Engineer: The target is a bacterial ABM domain-containing protein: MAEITEIFVLKMKDPARADAIRERAREDFTQLEGVTSWKTYVTTNPDRPTLFAEIYTFPNHETAKKVTPQFGERELTKAFVDEIEEFVVGQYFTEYVSTERR

The starting binder is a nanobody: EVQLVESGGGLVQPGRSLTLSCAASGFEFRYYAAGWYRQAPGKQRELVAAILLNGKTYIDSVRGRFTISRDNAKNSIYLQMNSLRPEDTALYYCARGAFLTEDPSEVIYWGQGTQVTVSS

Co-folded model of the target and the binder:
Amino acid sequence: MAEITEIFVLKMKDPARADAIRERAREDFTQLEGVTSWKTYVTTNPDRPTLFAEIYTFPNHETAKKVTPQFGERELTKAFVDEIEEFVVGQYFTEYVSTERR
Amino acid sequence: EVQLVESGGGLVQPGRSLTLSCAASGFEFRYYAAGWYRQAPGKQRELVAAILLNGKTYIDSVRGRFTISRDNAKNSIYLQMNSLRPEDTALYYCARGAFLTEDPSEVIYWGQGTQVTVSS
């Protein structure tokens, strides 16, 4: 059905250490069938230098729910999880289509 | 195979305490959102508490009375329920998912449930 975006807002223990681990995990995870992309953003707030957003996309909700658990099963993605200090928020999203017809 | 086994339910008087336990096999709790849902007779299953990494979430009606925790060495989560009220009477389920929200359709694995009954 509609593309699903999974958004996590996370605090990293050590962003520099996490960066190398994330890149290996990204390569591994995005090669799985059903994983469309994984993008990473860091906050622009200078008081929160460890706050990141990890954005994953999947072709539909069913696929997202089936593939996401592999994050806790694969060695490289588990290594990335071990770099996370705090989970702030996480949710599946889909595109909001305005009803204003403009 | 993923399994979630709850224990610790029972019949207690109002104002007393219970601790629920959920032991997992086939996966490690530390890598997943995990938590407790409950279902009272005639109602939909509702979130009670969730834990992900070191973050904990509670619904308003239990905040300050219930505490969720995780023991990674025992691969278990717990729900300490203090100051129990009759309205806490429900079948309590251990759950695992990517996220644990008010929408139980987001849960990937459920336990079988453990009954908590709070009555005089």
């Amino acid at each position: 059905m509609a593309e699903i975006t999974e958004i996590f807002v996370l605090k990293m223990k050590d962003p520099a250490r996490a960066d190398a681990i994330r890149e290996r995990a990204r390569e591994d995870f995005t090669q799985l069938e059903g994983v469309t992309s994984w993008k990473t953003y860091v906050t622009t707030n200078p008081d929160r230098p460890t706050l990141f957003a990890e954005i994953y996309t999947f072709p539909n909700h069913e696929t997202a729910k089936k593939v996401t658990p592999q994050f806790g099963e694969r060695e490289l993605t588990k290594a990335f999880v071990d770099e996370i200090e705090e989970f702030v928020v996480g949710q599946y999203f889909t595109e909001y289509v305005s009803t204003e017809r403009r | 195979e993923v399994q979630l086994v709850e224990s610790g339910g029972g019949l207690v008087q109002p104002g007393r305490s219970l601790t629920l336990s959920c032991a997992a096999s086939g996966f490690e709790f530390r890598y997943y959102a995990a938590g407790w849902y409950r279902q009272a007779p005639g109602k939909q299953r509702e979130l009670v508490a969730a834990i992900l990494l070191n973050g904990k979430t509670y619904i308003d009606s239990v905040r300050g009375r219930f505490t969720i925790s995780r023991d990674n060495a025992k691969n278990s989560i717990y729900l300490q329920m203090n100051s129990l009220r009759p309205e806490d009477t429900a079948l309590y389920y251990c759950a695992r998912g990517a996220f644990l929200t008010e929408d139980p359709s987001e849960v990937i694995y459920w336990g079988q449930g453990t009954q908590v009954t709070v009555s005089s």

Analyst: All structures and binding outcomes here are computed predictions, not measurements.

Engineer: Numbering each chain sequentially, would you expect Y32I in the binder's CDR1 loop to destabilise the complex?

Analyst: No, predicted stability stays about the same. Y32 lies against target P69 and G72 and hydrogen-bonds to the P69 backbone. Isoleucine loses that bond and only grazes both residues, while binder A98 picks up target Y92. The hydrogen bond seems dispensable. The starting design remains the parent, the best so far, on which the next swap is made.

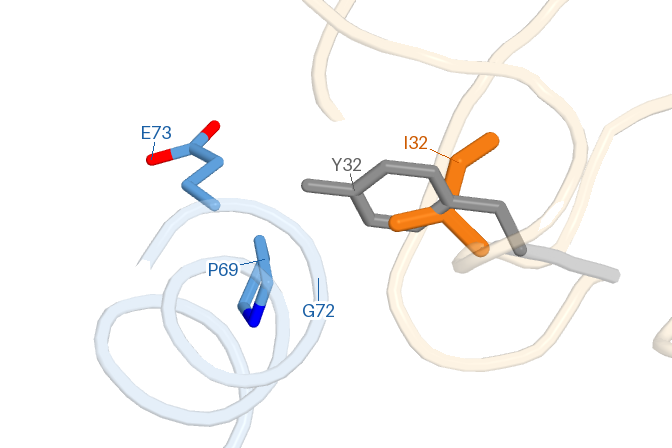
Y32I beside target P69, G72 and E73, with the old side chain gray, the new one orange and target residues blue. Throughout, dashed lines are the polar contacts of just the one model drawn; a bond that most other predictions lack is treated as absent in the text.

Engineer: Imagine the parent with only F99Y, in CDR3. How would its affinity compare?

Analyst: Predicted affinity is comparable, so F99 stays. Either ring rests on target strand residues E6, F8, G90, Q91 and Y92. Tyrosine adds a hydrogen bond to E6, which may only repay the cost of taking its hydroxyl out of water.

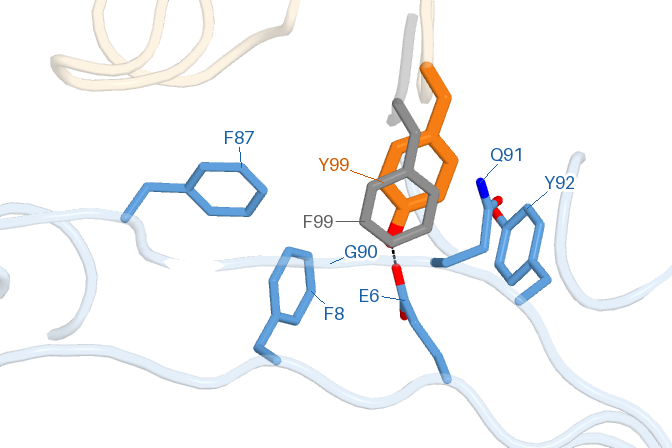
F99Y among target E6, F8, G90, Q91 and Y92.

Engineer: Rate F99L/S105E, both in CDR3: helps, hurts, or neutral?

Analyst: Neutral in the prediction, and neither is kept. Leucine holds the contacts of F99 except target E6. Binder position 105 goes from brushing target K65 to making a backbone hydrogen bond with it, and binder E106 gains a bond to target H61. Gains may offset a loss, but this trial cannot separate them.

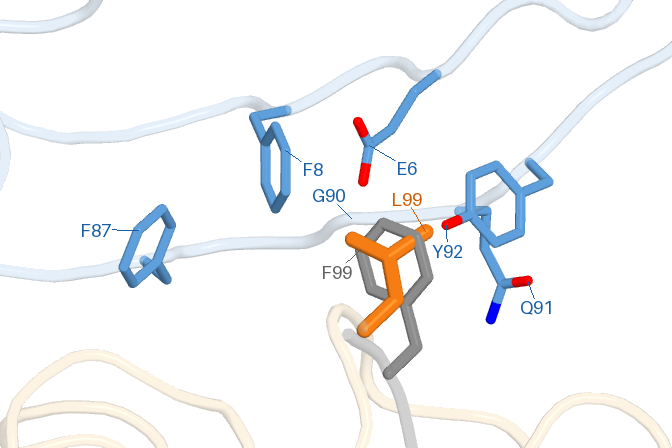
F99L among target E6, F8, G90, Q91 and Y92.

Engineer: Would R96F/F99W, also in CDR3, destabilise the complex?

Analyst: Yes, it is likely destabilised, so the parent stands. Binder R96 only skimmed target P69, while F99 covered the strand patch. The variant cannot be placed reliably. Tryptophan may be too bulky, or the arginine may matter, but neither swap can be blamed alone.

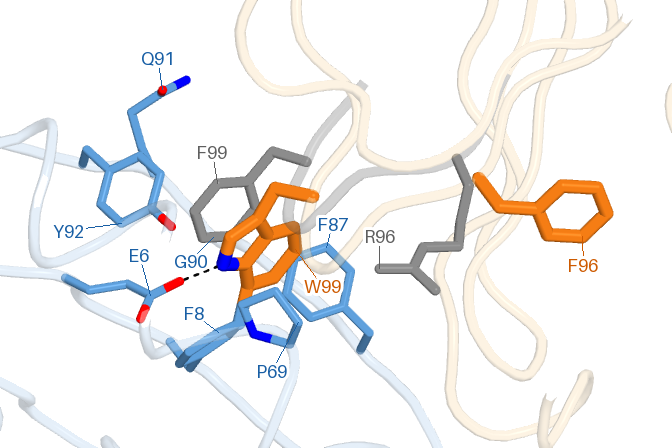
R96F/F99W with target E6, F8, P69 and Y92.

Engineer: Suppose the only difference is Y32L. What happens to affinity?

Analyst: It is predicted to be roughly unchanged, and Y32 stays. Leucine keeps contact with target P69 but gives up G72 and the backbone hydrogen bond, while binder L53 gains target E86. As with isoleucine, a sizeable hydrophobic side chain seems enough beside this helix.

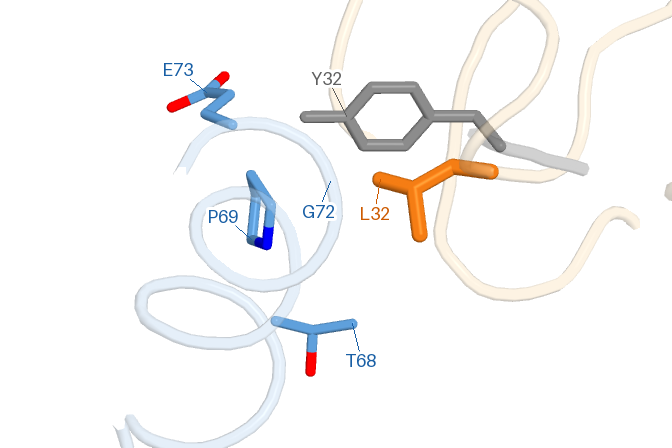
Y32L beside target T68, P69, G72 and E73.

Engineer: How do you rate L53R, in CDR2?

Analyst: It hurts predicted binding badly and is dropped. L53 nestles against target I84 and F87, and with arginine no dependable binding arrangement emerges. Those hydrophobic side chains probably suit leucine but offer little to compensate for burying a charge.

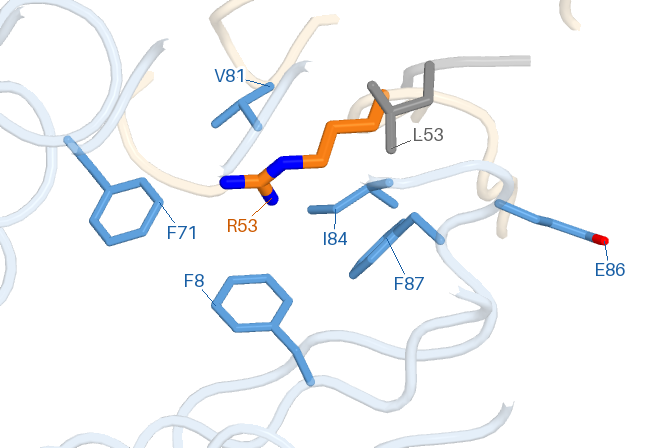
L53R near target V81, I84, E86 and F87.

Engineer: Would you expect I108D, in CDR3, to destabilise the complex?

Analyst: No, the complex is likely stabilised, and this becomes the parent. Isoleucine leaned on target P69, which aspartate scarcely reaches in this model. Meanwhile binder E106 gains a hydrogen bond to target H61 and contact with Y92. The loop may settle more favorably, and a negative charge may suit nearby target K65, though no salt bridge appears here.

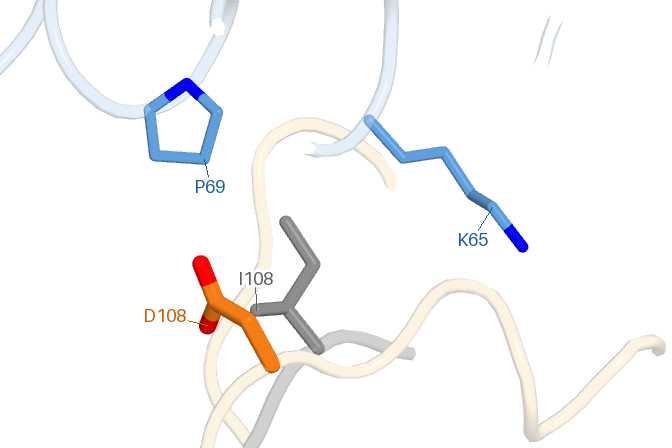
I108D beside target K65 and P69.

Engineer: Picture that new parent with A98L in CDR3. How does its affinity compare?

Analyst: Computed affinity is comparable, so alanine stays. Both side chains sit against target helix residue T68. Leucine's extra bulk seems tolerated, but it finds no additional partner.

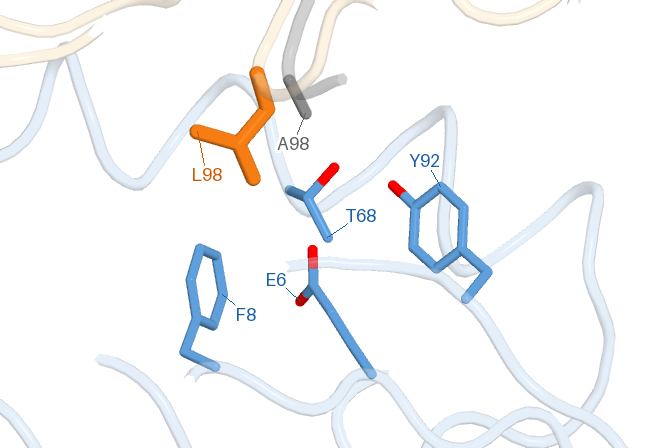
A98L with target E6, F8, T68 and Y92.

Engineer: Does L52I/A98V, spanning CDR2 and CDR3, help, hurt, or do neither?

Analyst: It helps in the prediction, and both swaps join I108D in the parent. Isoleucine meets target F87 as leucine did, while valine keeps alanine's contact with target T68 and adds P69. Both new side chains branch close to the backbone, which may give a firmer fit, though this trial alone cannot divide the credit.

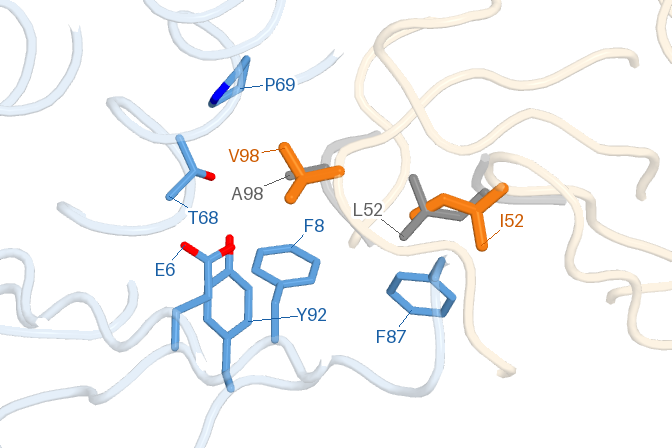
L52I/A98V with target F8, T68, P69 and F87.

Engineer: Would E106S, in CDR3, make the complex less stable?

Analyst: No, stability likely stays the same, and the parent is retained. In this parent, E106 rests against target K65. Serine has no lasting target contact, while binder L53 gains target E86. The glutamate's contact with K65 appears to contribute little.

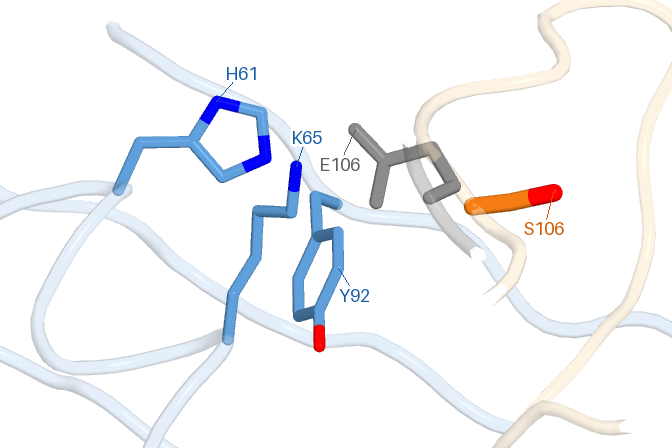
E106S near target H61, K65 and Y92.

Engineer: Imagine a version differing only by Y31R, in CDR1. How would it bind?

Analyst: With far lower predicted affinity, so Y31 stays. The tyrosine fits against target helix residues G72, K78, V81 and D82, and hydrogen-bonds to D82. Arginine might in principle pair with that aspartate, but the variant has no trustworthy placement. A flexible, charged chain probably cannot replace the ring's packing.

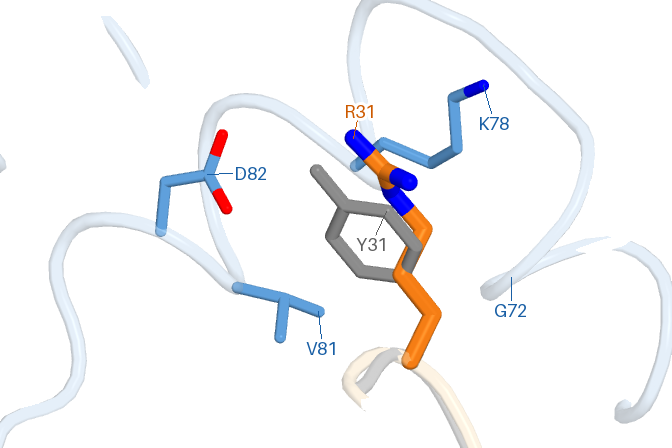
Y31R laid onto the parent's pose, with target G72, K78, V81 and D82.

Engineer: Rate V98P/L100F, both in CDR3.

Analyst: Neutral as modelled, and neither is carried forward. Proline trades valine's packing against target T68 and P69 for glancing contacts with E6, F8, T68 and Y92. Binder position 100, previously without a steady partner, now reaches target F87. Binder E28 gains a salt bridge to target K78, while binder F99 loses target E6. These changes may cancel out.

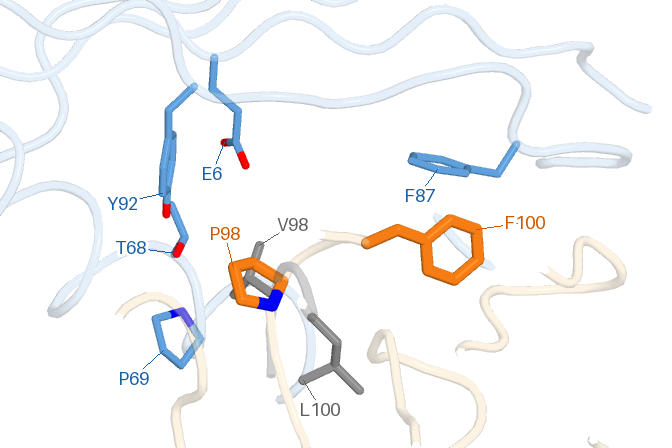
V98P/L100F with target E6, T68, P69, F87 and Y92.

Engineer: Would you expect Y32S to destabilise the complex?

Analyst: Yes, the predicted loss is large, and the swap is dropped. Serine keeps neither tyrosine's packing against target P69 and G72 nor its hydrogen bond, and a salt bridge from binder E28 to target K78 does not compensate. Since isoleucine and leucine were tolerated in an earlier parent, the missing ingredient is probably hydrophobic bulk.

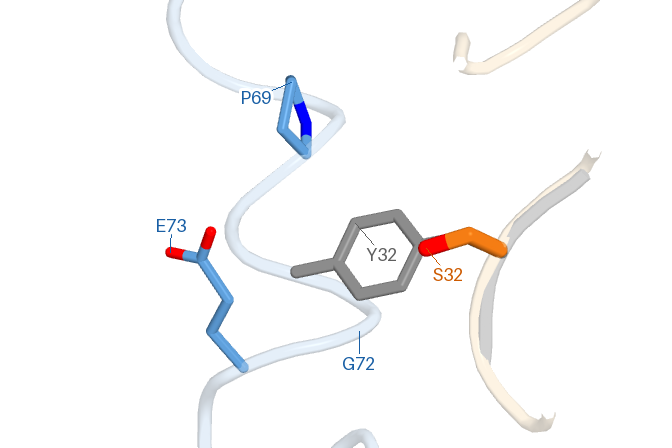
Y32S beside target P69, G72 and E73.

Engineer: With Y31Q as the only swap, how would affinity compare?

Analyst: It is predicted to be far below the parent's, so the parent stands. Glutamine can donate a hydrogen bond, as tyrosine does to target D82, but lacks the broad ring that lies against G72, K78 and V81. No convincing complex emerges, suggesting that a polar group alone is insufficient.

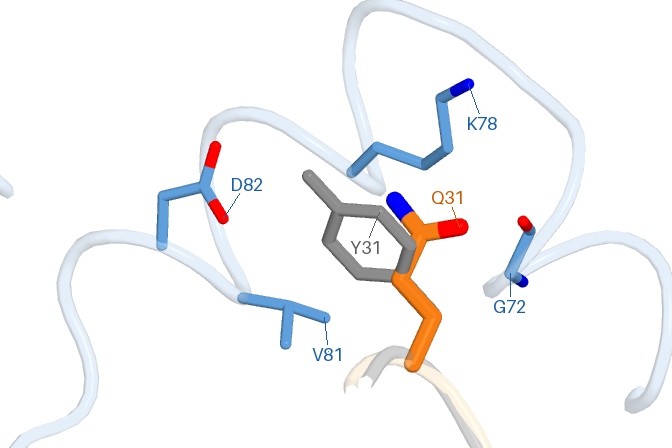
Y31Q laid onto the parent's pose, with target G72, K78, V81 and D82.

Engineer: And Y31W: helps, hurts, or neutral?

Analyst: It hurts greatly in the prediction and is not kept. The binding arrangement is again uncertain. Tryptophan is aromatic, but it is larger and lacks the hydroxyl that bonds to target D82. This site seems to need tyrosine's particular shape and polar tip.

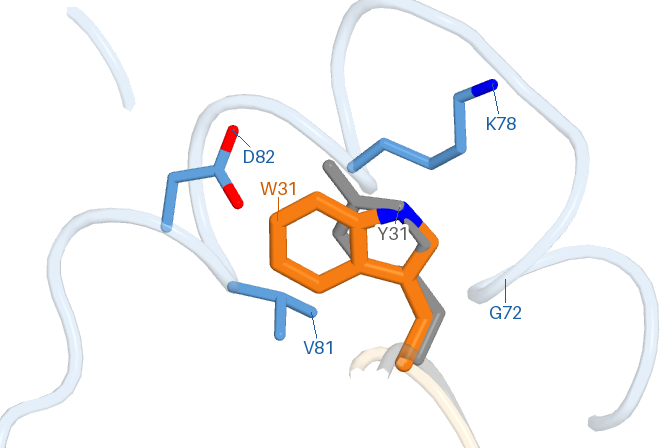
Y31W laid onto the parent's pose, with target G72, K78, V81 and D82.

Engineer: Would R30K/Y31T, in CDR1, destabilise the complex?

Analyst: Yes, likely severely, so both are dropped. In the parent, both positions engage target D82, R30 through a salt bridge and Y31 through its hydrogen bond. The variant's contacts are too uncertain to read. Losing tyrosine could explain the result, given the other swaps there, so the effect of lysine remains unknown.

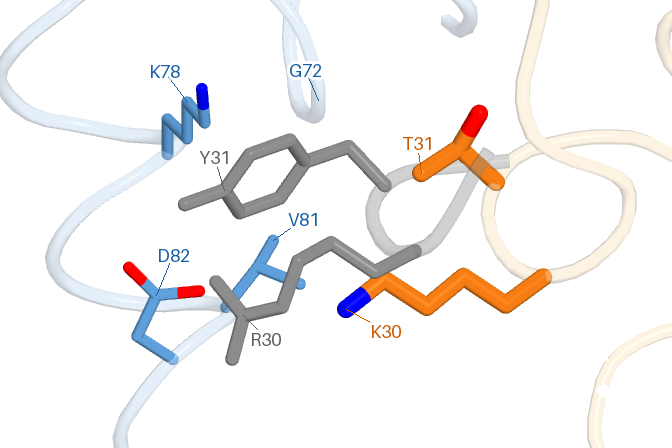
R30K/Y31T with target G72, K78, V81 and D82.

Engineer: Imagine the parent with just E106D. How would its affinity compare?

Analyst: Predicted affinity is higher, making this the new parent. Aspartate keeps the charge on a chain one carbon shorter, and its contact shifts from target K65 to Y92. Binder L53 also gains target E86, but that happened with serine too, without benefit. The short acid's fit against Y92 is the more plausible explanation.

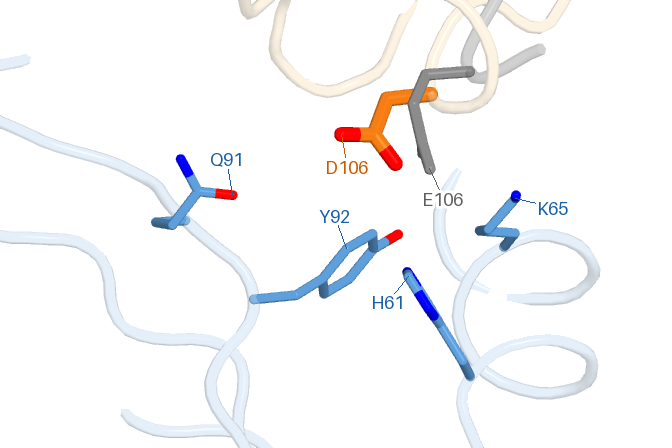
E106D near target H61, K65, Q91 and Y92.

Engineer: What is your rating for R96S?

Analyst: It hurts modelled binding sharply, so R96 stays. Arginine only brushes target P69 and E73, and serine makes no steady contact. Binder D106 even gains a backbone hydrogen bond to target K65, and binder D108 a salt bridge to it. The contacts do not explain the loss. Arginine may support the shape of CDR3 or balance nearby acids, which would also fit R96F/F99W.

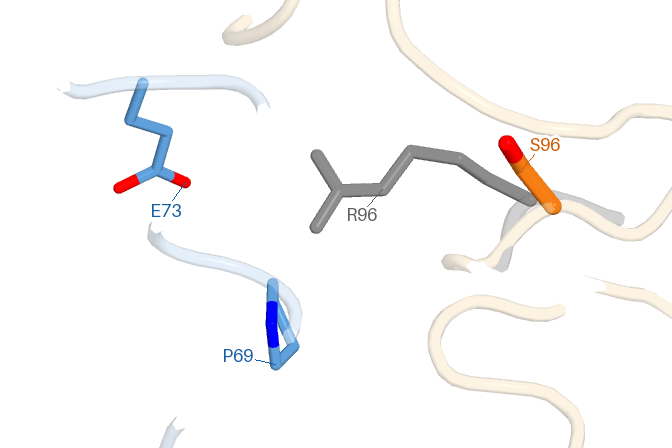
R96S beside target P69 and E73.

Engineer: Would I52L, restoring the starting residue, destabilise the complex?

Analyst: Yes, it is likely destabilised, and I52 stays. Both isomers contact target F87, but with leucine, binder D106 loses target Y92. This isolates a predicted benefit of isoleucine in the current parent, perhaps because its branching subtly changes how the binder sits against the strands.

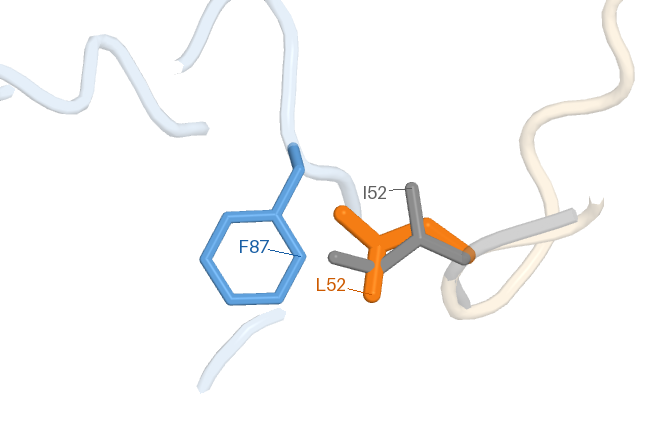
I52L beside target F87.

Engineer: Which design comes out best overall?

Analyst: The one carrying L52I/A98V/E106D/I108D, predicted to bind far better than the start, with a confidently modelled interface: EVQLVESGGGLVQPGRSLTLSCAASGFEFRYYAAGWYRQAPGKQRELVAAIILNGKTYIDSVRGRFTISRDNAKNSIYLQMNSLRPEDTALYYCARGVFLTEDPSDVDYWGQGTQVTVSS

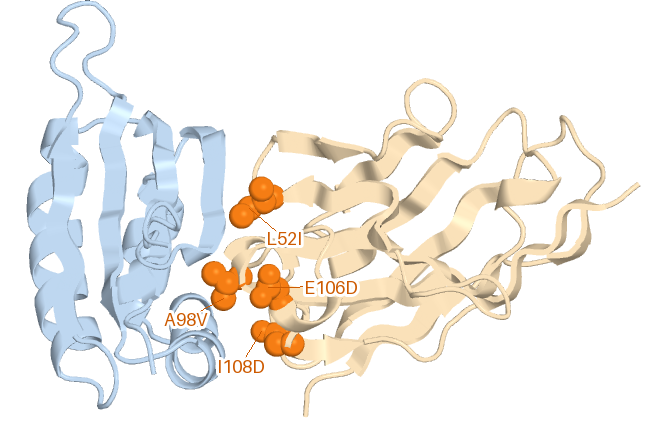
The whole final complex, with the target pale blue, the binder pale orange and the L52I/A98V/E106D/I108D side chains as orange spheres.

Engineer: What does this target want from a binder?

Analyst: Along the target's helices, the predictions favor tyrosine at binder position 31, covering G72, K78 and V81 and bonding to D82. Binder R30 also pairs with D82, though it was never changed alone. Position 32 needs hydrophobic bulk near target P69, with tyrosine, leucine and isoleucine all serving.

Around target F87, they favor hydrophobic side chains in CDR2: isoleucine over leucine at 52, and leucine at 53, which also meets target I84 and E86. Binder position 99 covers the strand patch around target F8 and Y92, with phenylalanine and tyrosine doing about equally well.

Elsewhere in CDR3, they favor keeping R96 and placing aspartate at 106 and 108, against target Y92 and P69 respectively. Binder V98 fits against target F8, T68 and P69, although its own contribution was never isolated.

They argue against replacing binder Y31, even with tryptophan, against arginine at 53, and against serine at 32 or 96. An added hydrogen bond need not improve predicted binding, and a residue with little direct contact may still be costly to lose.